# Nanobody substitutions against a Roseomonas phosphonate transporter

The target is a phosphonate transporter from Roseomonas.

Target sequence: MFDWLSTATAAELDSLPFGVISMSLDATVEHYNAMEGKLAGLTPGRVVGRNFFTSVAPCMNNAMVAGRFAEEAEIDAIIDYVLTLRMAPQRVKLRLLKRQDAKRMYVVVERRS

Starting nanobody: QVQLVESGGGLVQAGGSLRLSCAASGITFSLSSLAWYRQDPGKQRALVARIDVLGRTDYDDSVKGRFTISRDNAKNTVHLQMNSLKPEDTAVYYCNARDEFLRQDYWGQGTQVTVSS

Structure prediction before any mutation:
């Protein structure tokens, strides 16, 4: 999953039927795909350049998500999660992706539950 | 439970065409990479064609220009259009789905393709 995410164009990411957040190693959002923007109720252009965990998605600013990205050099994890972004809680699966030698890390959101 | 059901195999003369189909259920199809493999007697399964989540394709050199893999995410199906068939294309063909989110591989039962000269 990491390999094709890292080589995908913005248009390719925006064609996906699930949420993708691409961020720098300091958690600055580099891409917020169209599906996540639609389902979260956020405009991607207003999200890019913000810190994902402190500004965009504070519900993920905890030891289960943000803490792992801060502390672990390598992540490939699938976790069940409850999103509380704007409205009623949503059960999702998160795929957390980080590689030691990469300049980007990812959160992938599947809302199928 | 996951199911992959292949169809479209059979006997065909050299130079003919077949269209293999694979219907998937019990997986998140849009998050899956899909492939066709072949198996010759006494050999391991070999990749024939692959299509990833983004629709990017990869082919074995022996089938480039003759075979086309495609996917239909609305119907949860993957296809292999096999044109200009040769006797050496004779094998059992297997559908493979890799759920990229769950990191799991699934396999069909296989369909026989026989190309007579």
């Amino acid at each position: 999953m990491f390999d094709w995410l890292s080589t995908a164009t913005a248009a390719e990411l925006d064609s996906l039927p699930f949420g993708v957040i691409s961020m720098s190693l300091d958690a600055t959002v580099e891409h917020y795909n169209a599906m996540e923007g639609k389902l979260a109720g956020l405009t991607p252009g207003r999200v890019v350049g913000r810190n994902f965990f402190t500004s965009v998605a504070p519900c993920m600013n905890n030891a289960m998500v943000a803490g792992r990205f801060a502390e672990e050099a390598e992540i490939d994890a699938i976790i069940d999660y409850v999103l509380t972004l704007r409205m009623a809680p949503q059960r999702v699966k998160l795929r957390l992706l980080k590689r030691q030698d990469a300049k980007r890390m990812y959160v992938v959101v599947e809302r199928r539950s | 439970q996951v199911q992959l059901v292949e169809s479209g195999g059979g006997l065909v003369q050299a130079g003919g065409s077949l269209r293999l189909s694979c219907a998937a259920s019990g997986i998140t199809f849009s998050l899956s990479s899909l492939a066709w493999y072949r198996q010759d007697p006494g050999k391991q399964r070999a990749l024939v064609a692959r299509i990833d989540v983004l629709g990017r394709t990869d082919y074995d050199d022996s089938v480039k220009g003759r075979f086309t893999i495609s996917r239909d995410n609305a119907k949860n199906t993957v296809h292999l259009q096999m044109n200009s068939l040769k006797p050496e294309d004779t094998a059992v063909y297997y559908c493979n789905a890799r759920d990229e989110f769950l990191r799991q591989d699934y396999w069909g039962q296989g369909t026989q393709v026989t190309v007579s000269s």

All structures and binding effects are computed predictions, not measurements.

## 1. Positions 54 and 100

The first candidate has tryptophan in place of Leu54, which contacts target Trp4, Ala8, Glu12 and Leu16, and histidine in place of Glu100, whose backbone hydrogen-bonds to target Arg95. The predicted effect is to reduce binding. No reliable pose emerges, leaving the cause open, and the starting design remains the current lead.

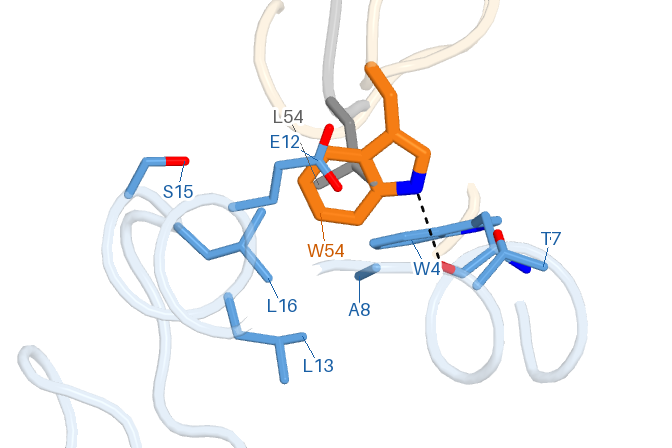
Tryptophan (orange) replaces Leu54 (gray) near target Trp4, Glu12 and Leu16 (blue). Only one of the repeated predictions is pictured each time, with dashes for its possible hydrogen bonds; the description keeps to bonds found in a majority of the models.

## 2. Positions 31 and 103

Tyrosines stand in place of Leu31, which touches target Phe18 and Glu110, and Arg103, which salt-bridges target Asp76 beside Arg95. The model rates the interface about equally strong, so neither is kept. Tyr31 adds target Pro17 and Arg112, while Tyr103 trades the salt bridge for hydrogen bonds. Gains and losses may cancel.

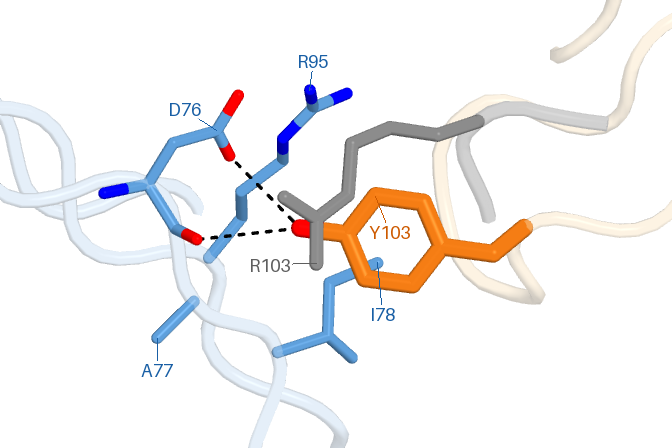
Tyrosine replaces Arg103 near target Asp76, Ile78 and Arg95.

## 3. Positions 30 and 53

This candidate has proline in place of Ser30, which grazes target Pro17 and Phe18, and isoleucine in place of Val53, which contacts target Trp4 and Phe18. Predicted affinity is preserved, and the lead stands. Pro30 rests against target Pro17 and Ile53 adds target Leu16, apparently to little effect.

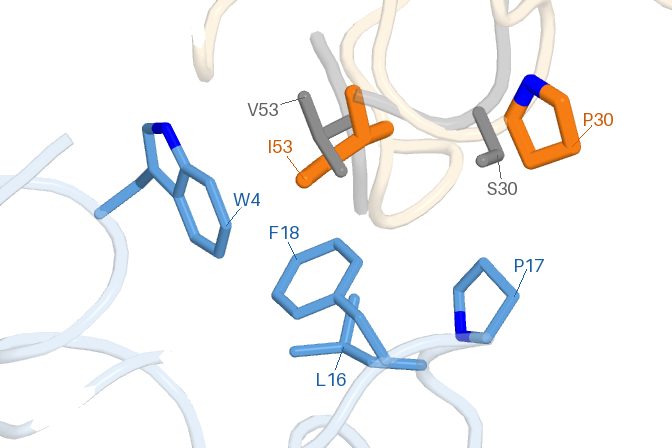
Isoleucine replaces Val53 and proline replaces Ser30 near target Trp4, Pro17 and Phe18.

## 4. Positions 30 and 54

Threonines go in place of Ser30, at the edge of target Pro17 and Phe18, and Leu54, against target Trp4 and Leu16. Modelled binding is weaker than for the current lead, with no dependable pose. Shorter, polar threonine may suit leucine's largely hydrophobic site poorly, though neither change is isolated.

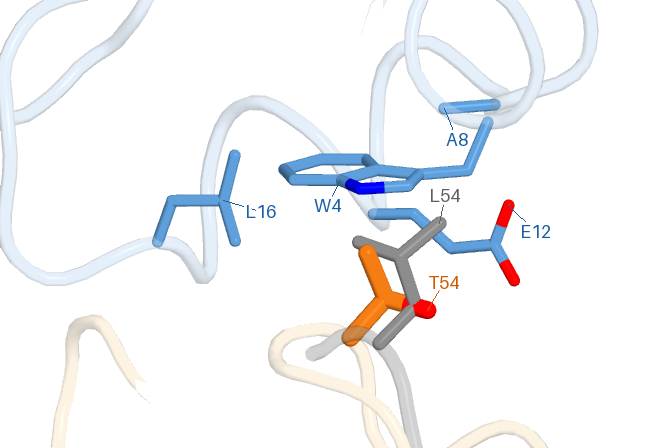
Threonine replaces Leu54 near target Trp4, Ala8 and Leu16.

## 5. Positions 53 and 103

Tyrosines appear in place of Val53, against target Trp4 and Phe18, and Arg103, paired with target Asp76. The nanobody is predicted to bind worse and cannot be placed reliably. Tyr103 is tolerated in candidate 2, so crowding by Tyr53 is a plausible but untested explanation.

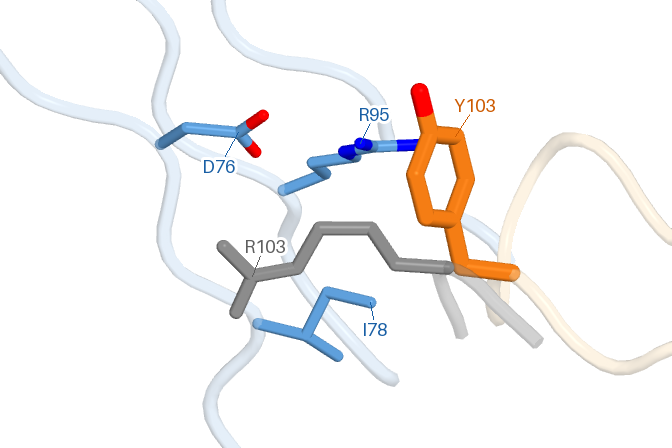
Tyrosine replaces Arg103 beside target Asp76, Ile78 and Arg95.

## 6. Positions 28 and 54

The substitutions are tyrosine in place of Thr28, which hydrogen-bonds to target Glu110 and Arg112, and lysine in place of Leu54, beside target Trp4 and Leu16. Computed association seems to deteriorate. No pose is trustworthy, but burying a charge at position 54 could be costly.

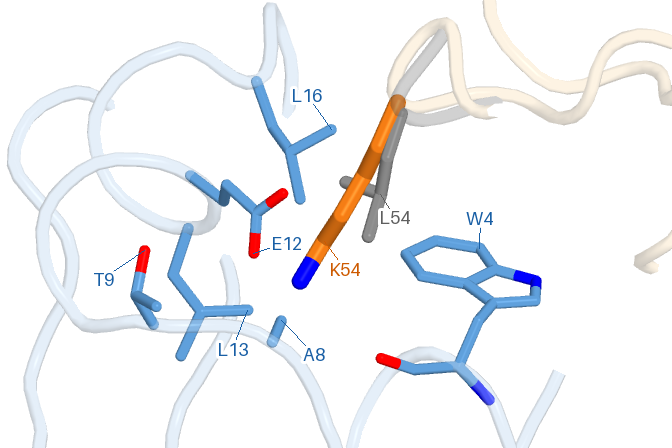
Lysine replaces Leu54, overlaid on the earlier pose near target Trp4, Glu12 and Leu16.

## 7. Positions 31 and 52

This candidate carries phenylalanine in place of Leu31, against target Phe18 and Glu110, and asparagine in place of Asp52, which has no steady contact. The pair boosts predicted binding and is carried into the current lead. Phe31 also reaches target Pro17 and Arg112, while Asn52 brushes target Trp4. Broader aromatic packing, removal of a charge, or both may contribute.

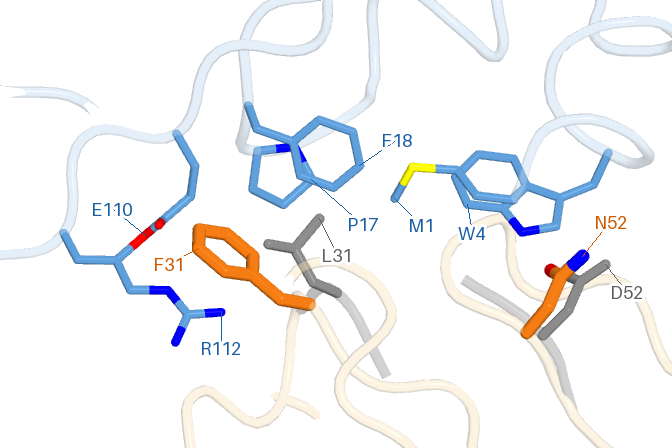
Phenylalanine replaces Leu31 and asparagine replaces Asp52 near target Trp4, Phe18 and Glu110.

## 8. Positions 52 and 101

Tyrosine goes in place of Asn52, which skims target Trp4, and tryptophan in place of Phe101, which lies across target strand residues Lys93 to Arg95 and Val108 to Glu110. The model indicates a greatly weakened interface, without a credible pose. Either larger side chain may fail to fit.

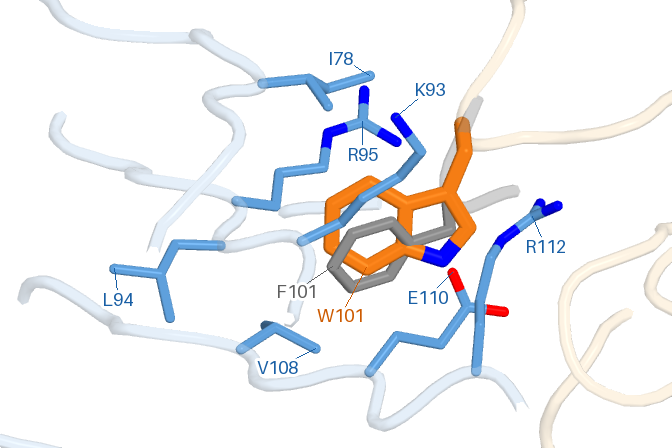
Tryptophan replaces Phe101 near target Lys93, Arg95 and Val108.

## 9. Positions 28 and 53

Asparagine stands in place of Thr28, now only grazing target Arg112, and proline in place of Val53, against target Trp4. Predicted affinity climbs, making this the current lead. Asn28 hydrogen-bonds to target Glu110 and Pro53 retains the Trp4 contact, although Phe31 loses target Pro17 and Arg112. The new bond or a stiffer CDR2 loop could explain the gain.

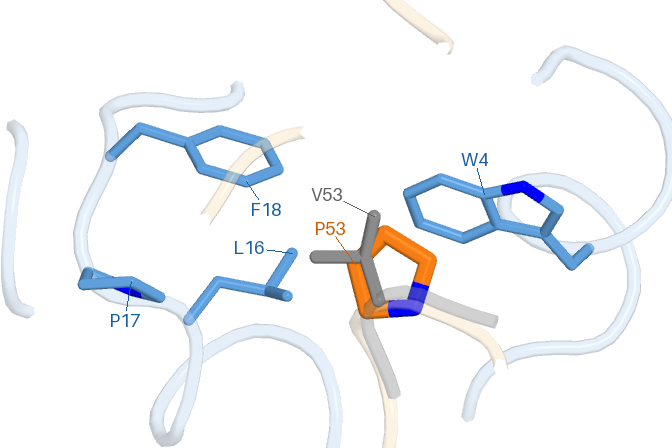
Proline replaces Val53 near target Trp4, Leu16 and Phe18.

## 10. Positions 31 and 101

This candidate has serine in place of Phe31, against target Phe18 and Glu110, and glutamine in place of Phe101, which spans the target's strands. Computed binding is far weaker than for the current lead. Both new residues hydrogen-bond to target Glu110, but position 101 loses most of its packing and its backbone bond to target Arg95. Polar contacts apparently cannot replace the rings.

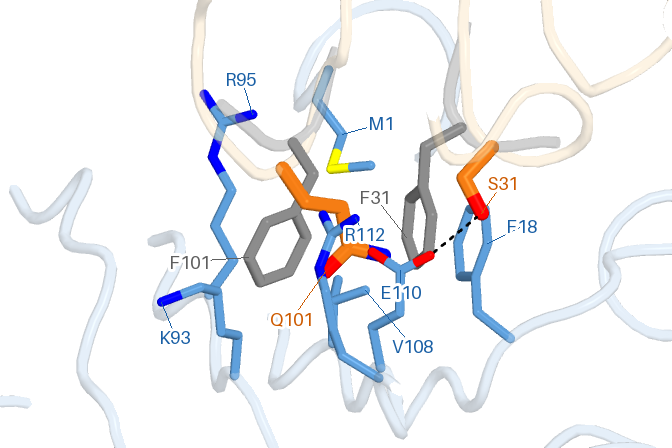
Glutamine replaces Phe101 and serine replaces Phe31 near target Phe18, Arg95 and Glu110.

## 11. Positions 30 and 102

Isoleucine goes in place of Ser30, against target Pro17, and tyrosine in place of Leu102, which scarcely reaches target Ile78 and Arg112. The nanobody ends up binding better in the model and becomes the current lead. Ile30 adds target Phe18, while Tyr102 lies against target Ile78, Lys93 and Glu110 and hydrogen-bonds to the last. Both plausibly cover underused surface.

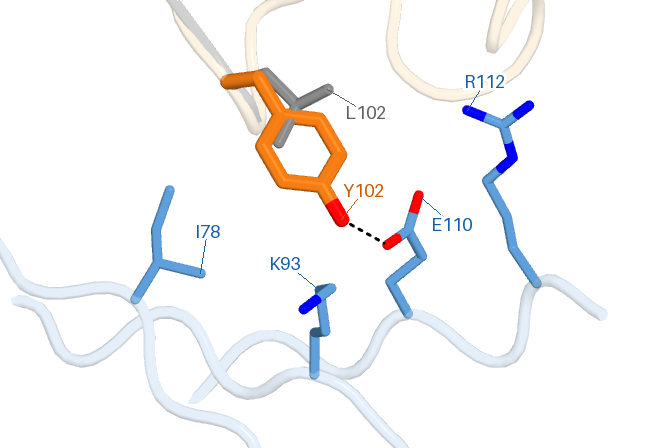
Tyrosine replaces Leu102 near target Ile78, Lys93 and Glu110.

## 12. Positions 28 and 101

Tyrosines stand in place of Asn28, bonded to target Glu110, and Phe101, whose target contacts include Leu94 and Val108. Predicted association seems to deteriorate sharply. Tyr28 switches to target Arg112, and Tyr101 hydrogen-bonds to the backbone of target Lys93 but leaves Leu94 and Val108. The hydroxyl may displace the ring, though position 28 could also matter.

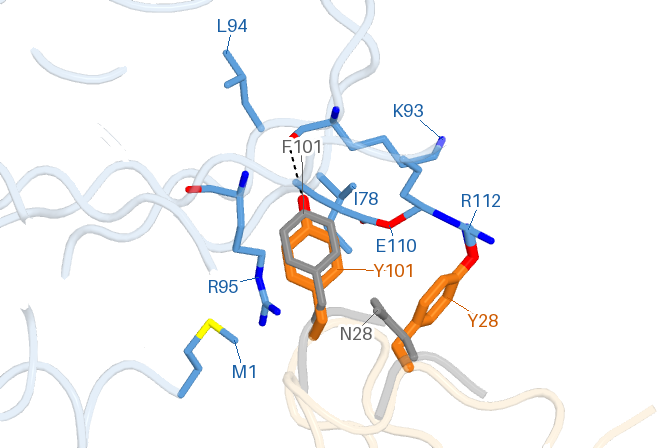
Tyrosines replace Phe101 and Asn28 near target Lys93, Glu110 and Arg112.

## 13. Positions 53 and 101

The substitutions are leucine in place of Pro53, against target Trp4 and Phe18, and methionine in place of Phe101, on the target's strands. Together they greatly reduce predicted binding. Leu53 keeps both contacts, whereas Met101 loses target Lys93, Leu94, Val108 and Glu110. A flexible chain probably covers this surface less well than a ring, and proline's rigidity may also be missed.

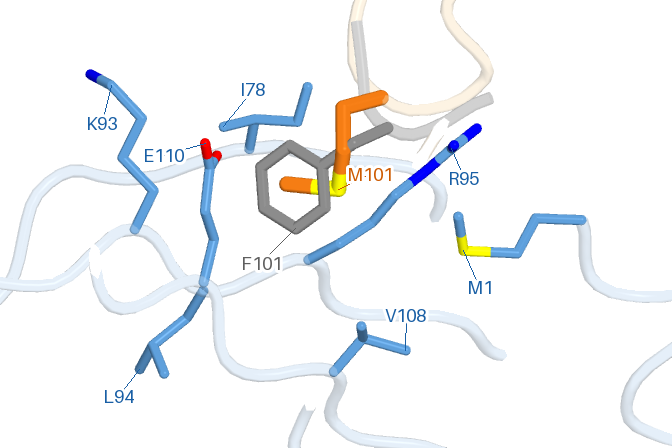
Methionine replaces Phe101 near target Met1, Ile78 and Arg95.

## 14. Positions 31 and 54

Valine goes in place of Phe31, against target Phe18 and Glu110, and lysine in place of Leu54, against target Trp4, Glu12 and Leu16. The model finds a much weaker interface and no settled pose. As in candidate 6, lysine may be unsuitable despite the nearby glutamate, but losing the Phe31 ring could matter equally.

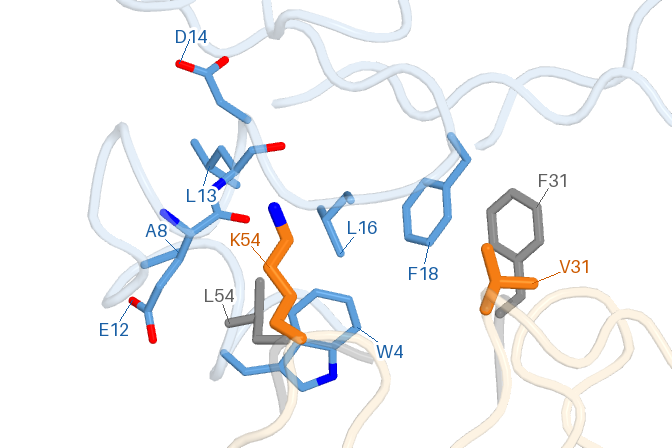
Lysine replaces Leu54 and valine replaces Phe31, overlaid on the earlier pose near target Trp4, Leu16 and Phe18.

## 15. Positions 28 and 30

This candidate has aspartate in place of Asn28, bonded to target Glu110, and valine in place of Ile30, against target Pro17 and Phe18. Expected affinity falls. Asp28 brings a negative charge close to Glu110, and Val30 loses the Phe18 contact, suggesting repulsion, reduced packing or both.

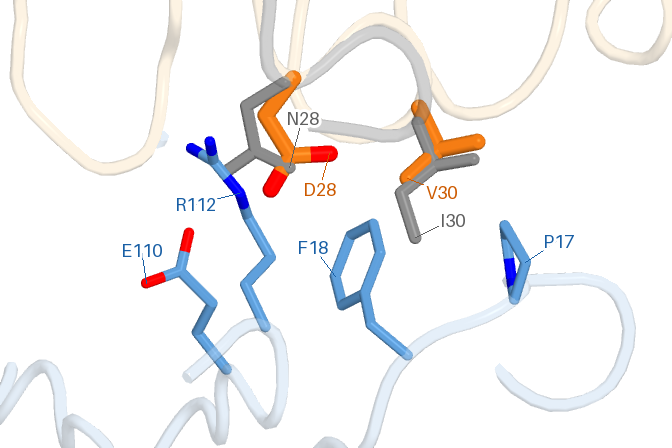
Valine replaces Ile30 and aspartate replaces Asn28 near target Pro17, Phe18 and Glu110.

## 16. Positions 30 and 31

Valine stands in place of Ile30 and tyrosine in place of Phe31, both of which contact target Phe18. Predicted binding is about the same as for the current lead, which is retained. Val30 again loses Phe18, while Tyr31 keeps its packing and hydrogen-bonds to the backbone of target Val109. This points to Asp28 as candidate 15's liability, unless Tyr31 compensates here.

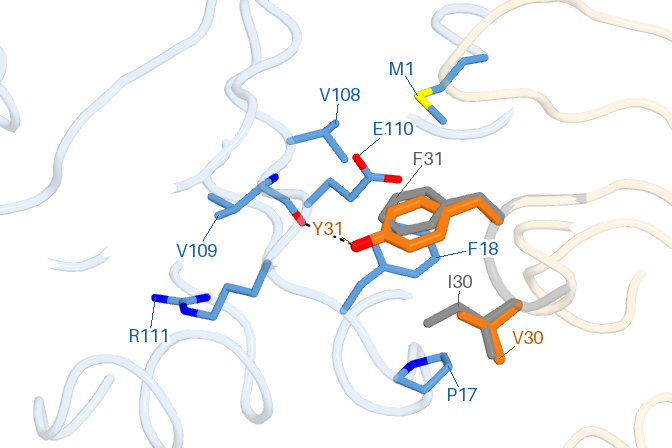
Tyrosine replaces Phe31 and valine replaces Ile30 near target Pro17, Phe18 and Val109.

## 17. Positions 54 and 56

Methionine goes in place of Leu54, against target Trp4 and Leu16, and isoleucine in place of Arg56, which hydrogen-bonds to target Thr7 and salt-bridges target Glu12. The nanobody is predicted to bind far worse. Met54 keeps leucine's contacts, while Ile56 merely rests against Glu12. The lost polar bonds are a likely cause, although the substitutions are not separated.

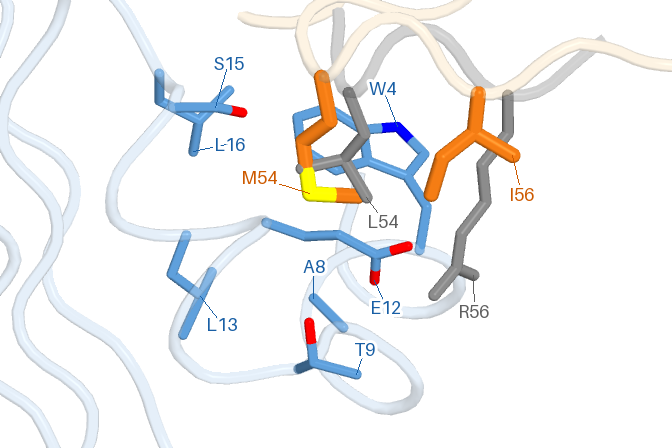
Methionine replaces Leu54 and isoleucine replaces Arg56 near target Trp4, Glu12 and Leu16.

## Overall lead and target preferences

Candidate 11 is best overall, with far better predicted binding than the start and a confidently modelled interface. It carries Asn28, Ile30, Phe31, Asn52, Pro53 and Tyr102.

Final sequence: QVQLVESGGGLVQAGGSLRLSCAASGINFIFSSLAWYRQDPGKQRALVARINPLGRTDYDDSVKGRFTISRDNAKNTVHLQMNSLKPEDTAVYYCNARDEFYRQDYWGQGTQVTVSS

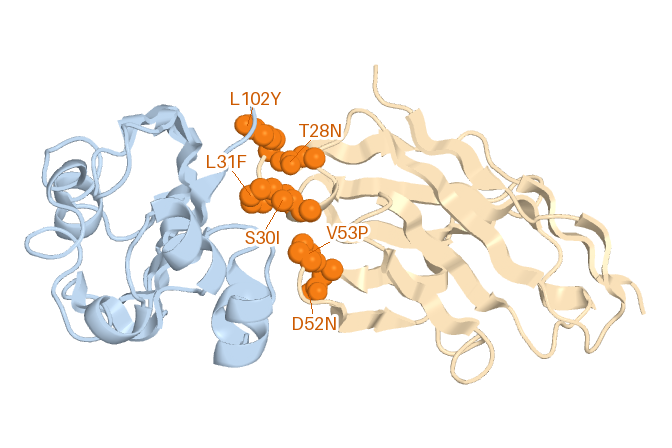
The final complex shows the target in pale blue, the binder in pale orange and the substituted side chains as orange spheres.

Because substitutions come in pairs, preferences at single positions are inferred. In CDR3, the predictions favor phenylalanine at 101 across the target's strands, with tyrosine at 102 reaching target Ile78 and Glu110. In CDR1, they favor a small, neutral hydrogen-bonding residue at 28 for target Glu110, a hydrophobic residue at 30 against target Pro17, and an aromatic ring at 31 against target Phe18. In CDR2, they favor proline at 53 and leucine at 54 against target Trp4, and arginine at 56 for target Thr7 and Glu12.

The predictions disfavor every candidate that replaces binder Phe101, Leu54 or Arg56, as well as those with aspartate or tyrosine at 28, a small residue at 31, or tyrosine or leucine at 53. They favor keeping those three anchors and extending the packing around them.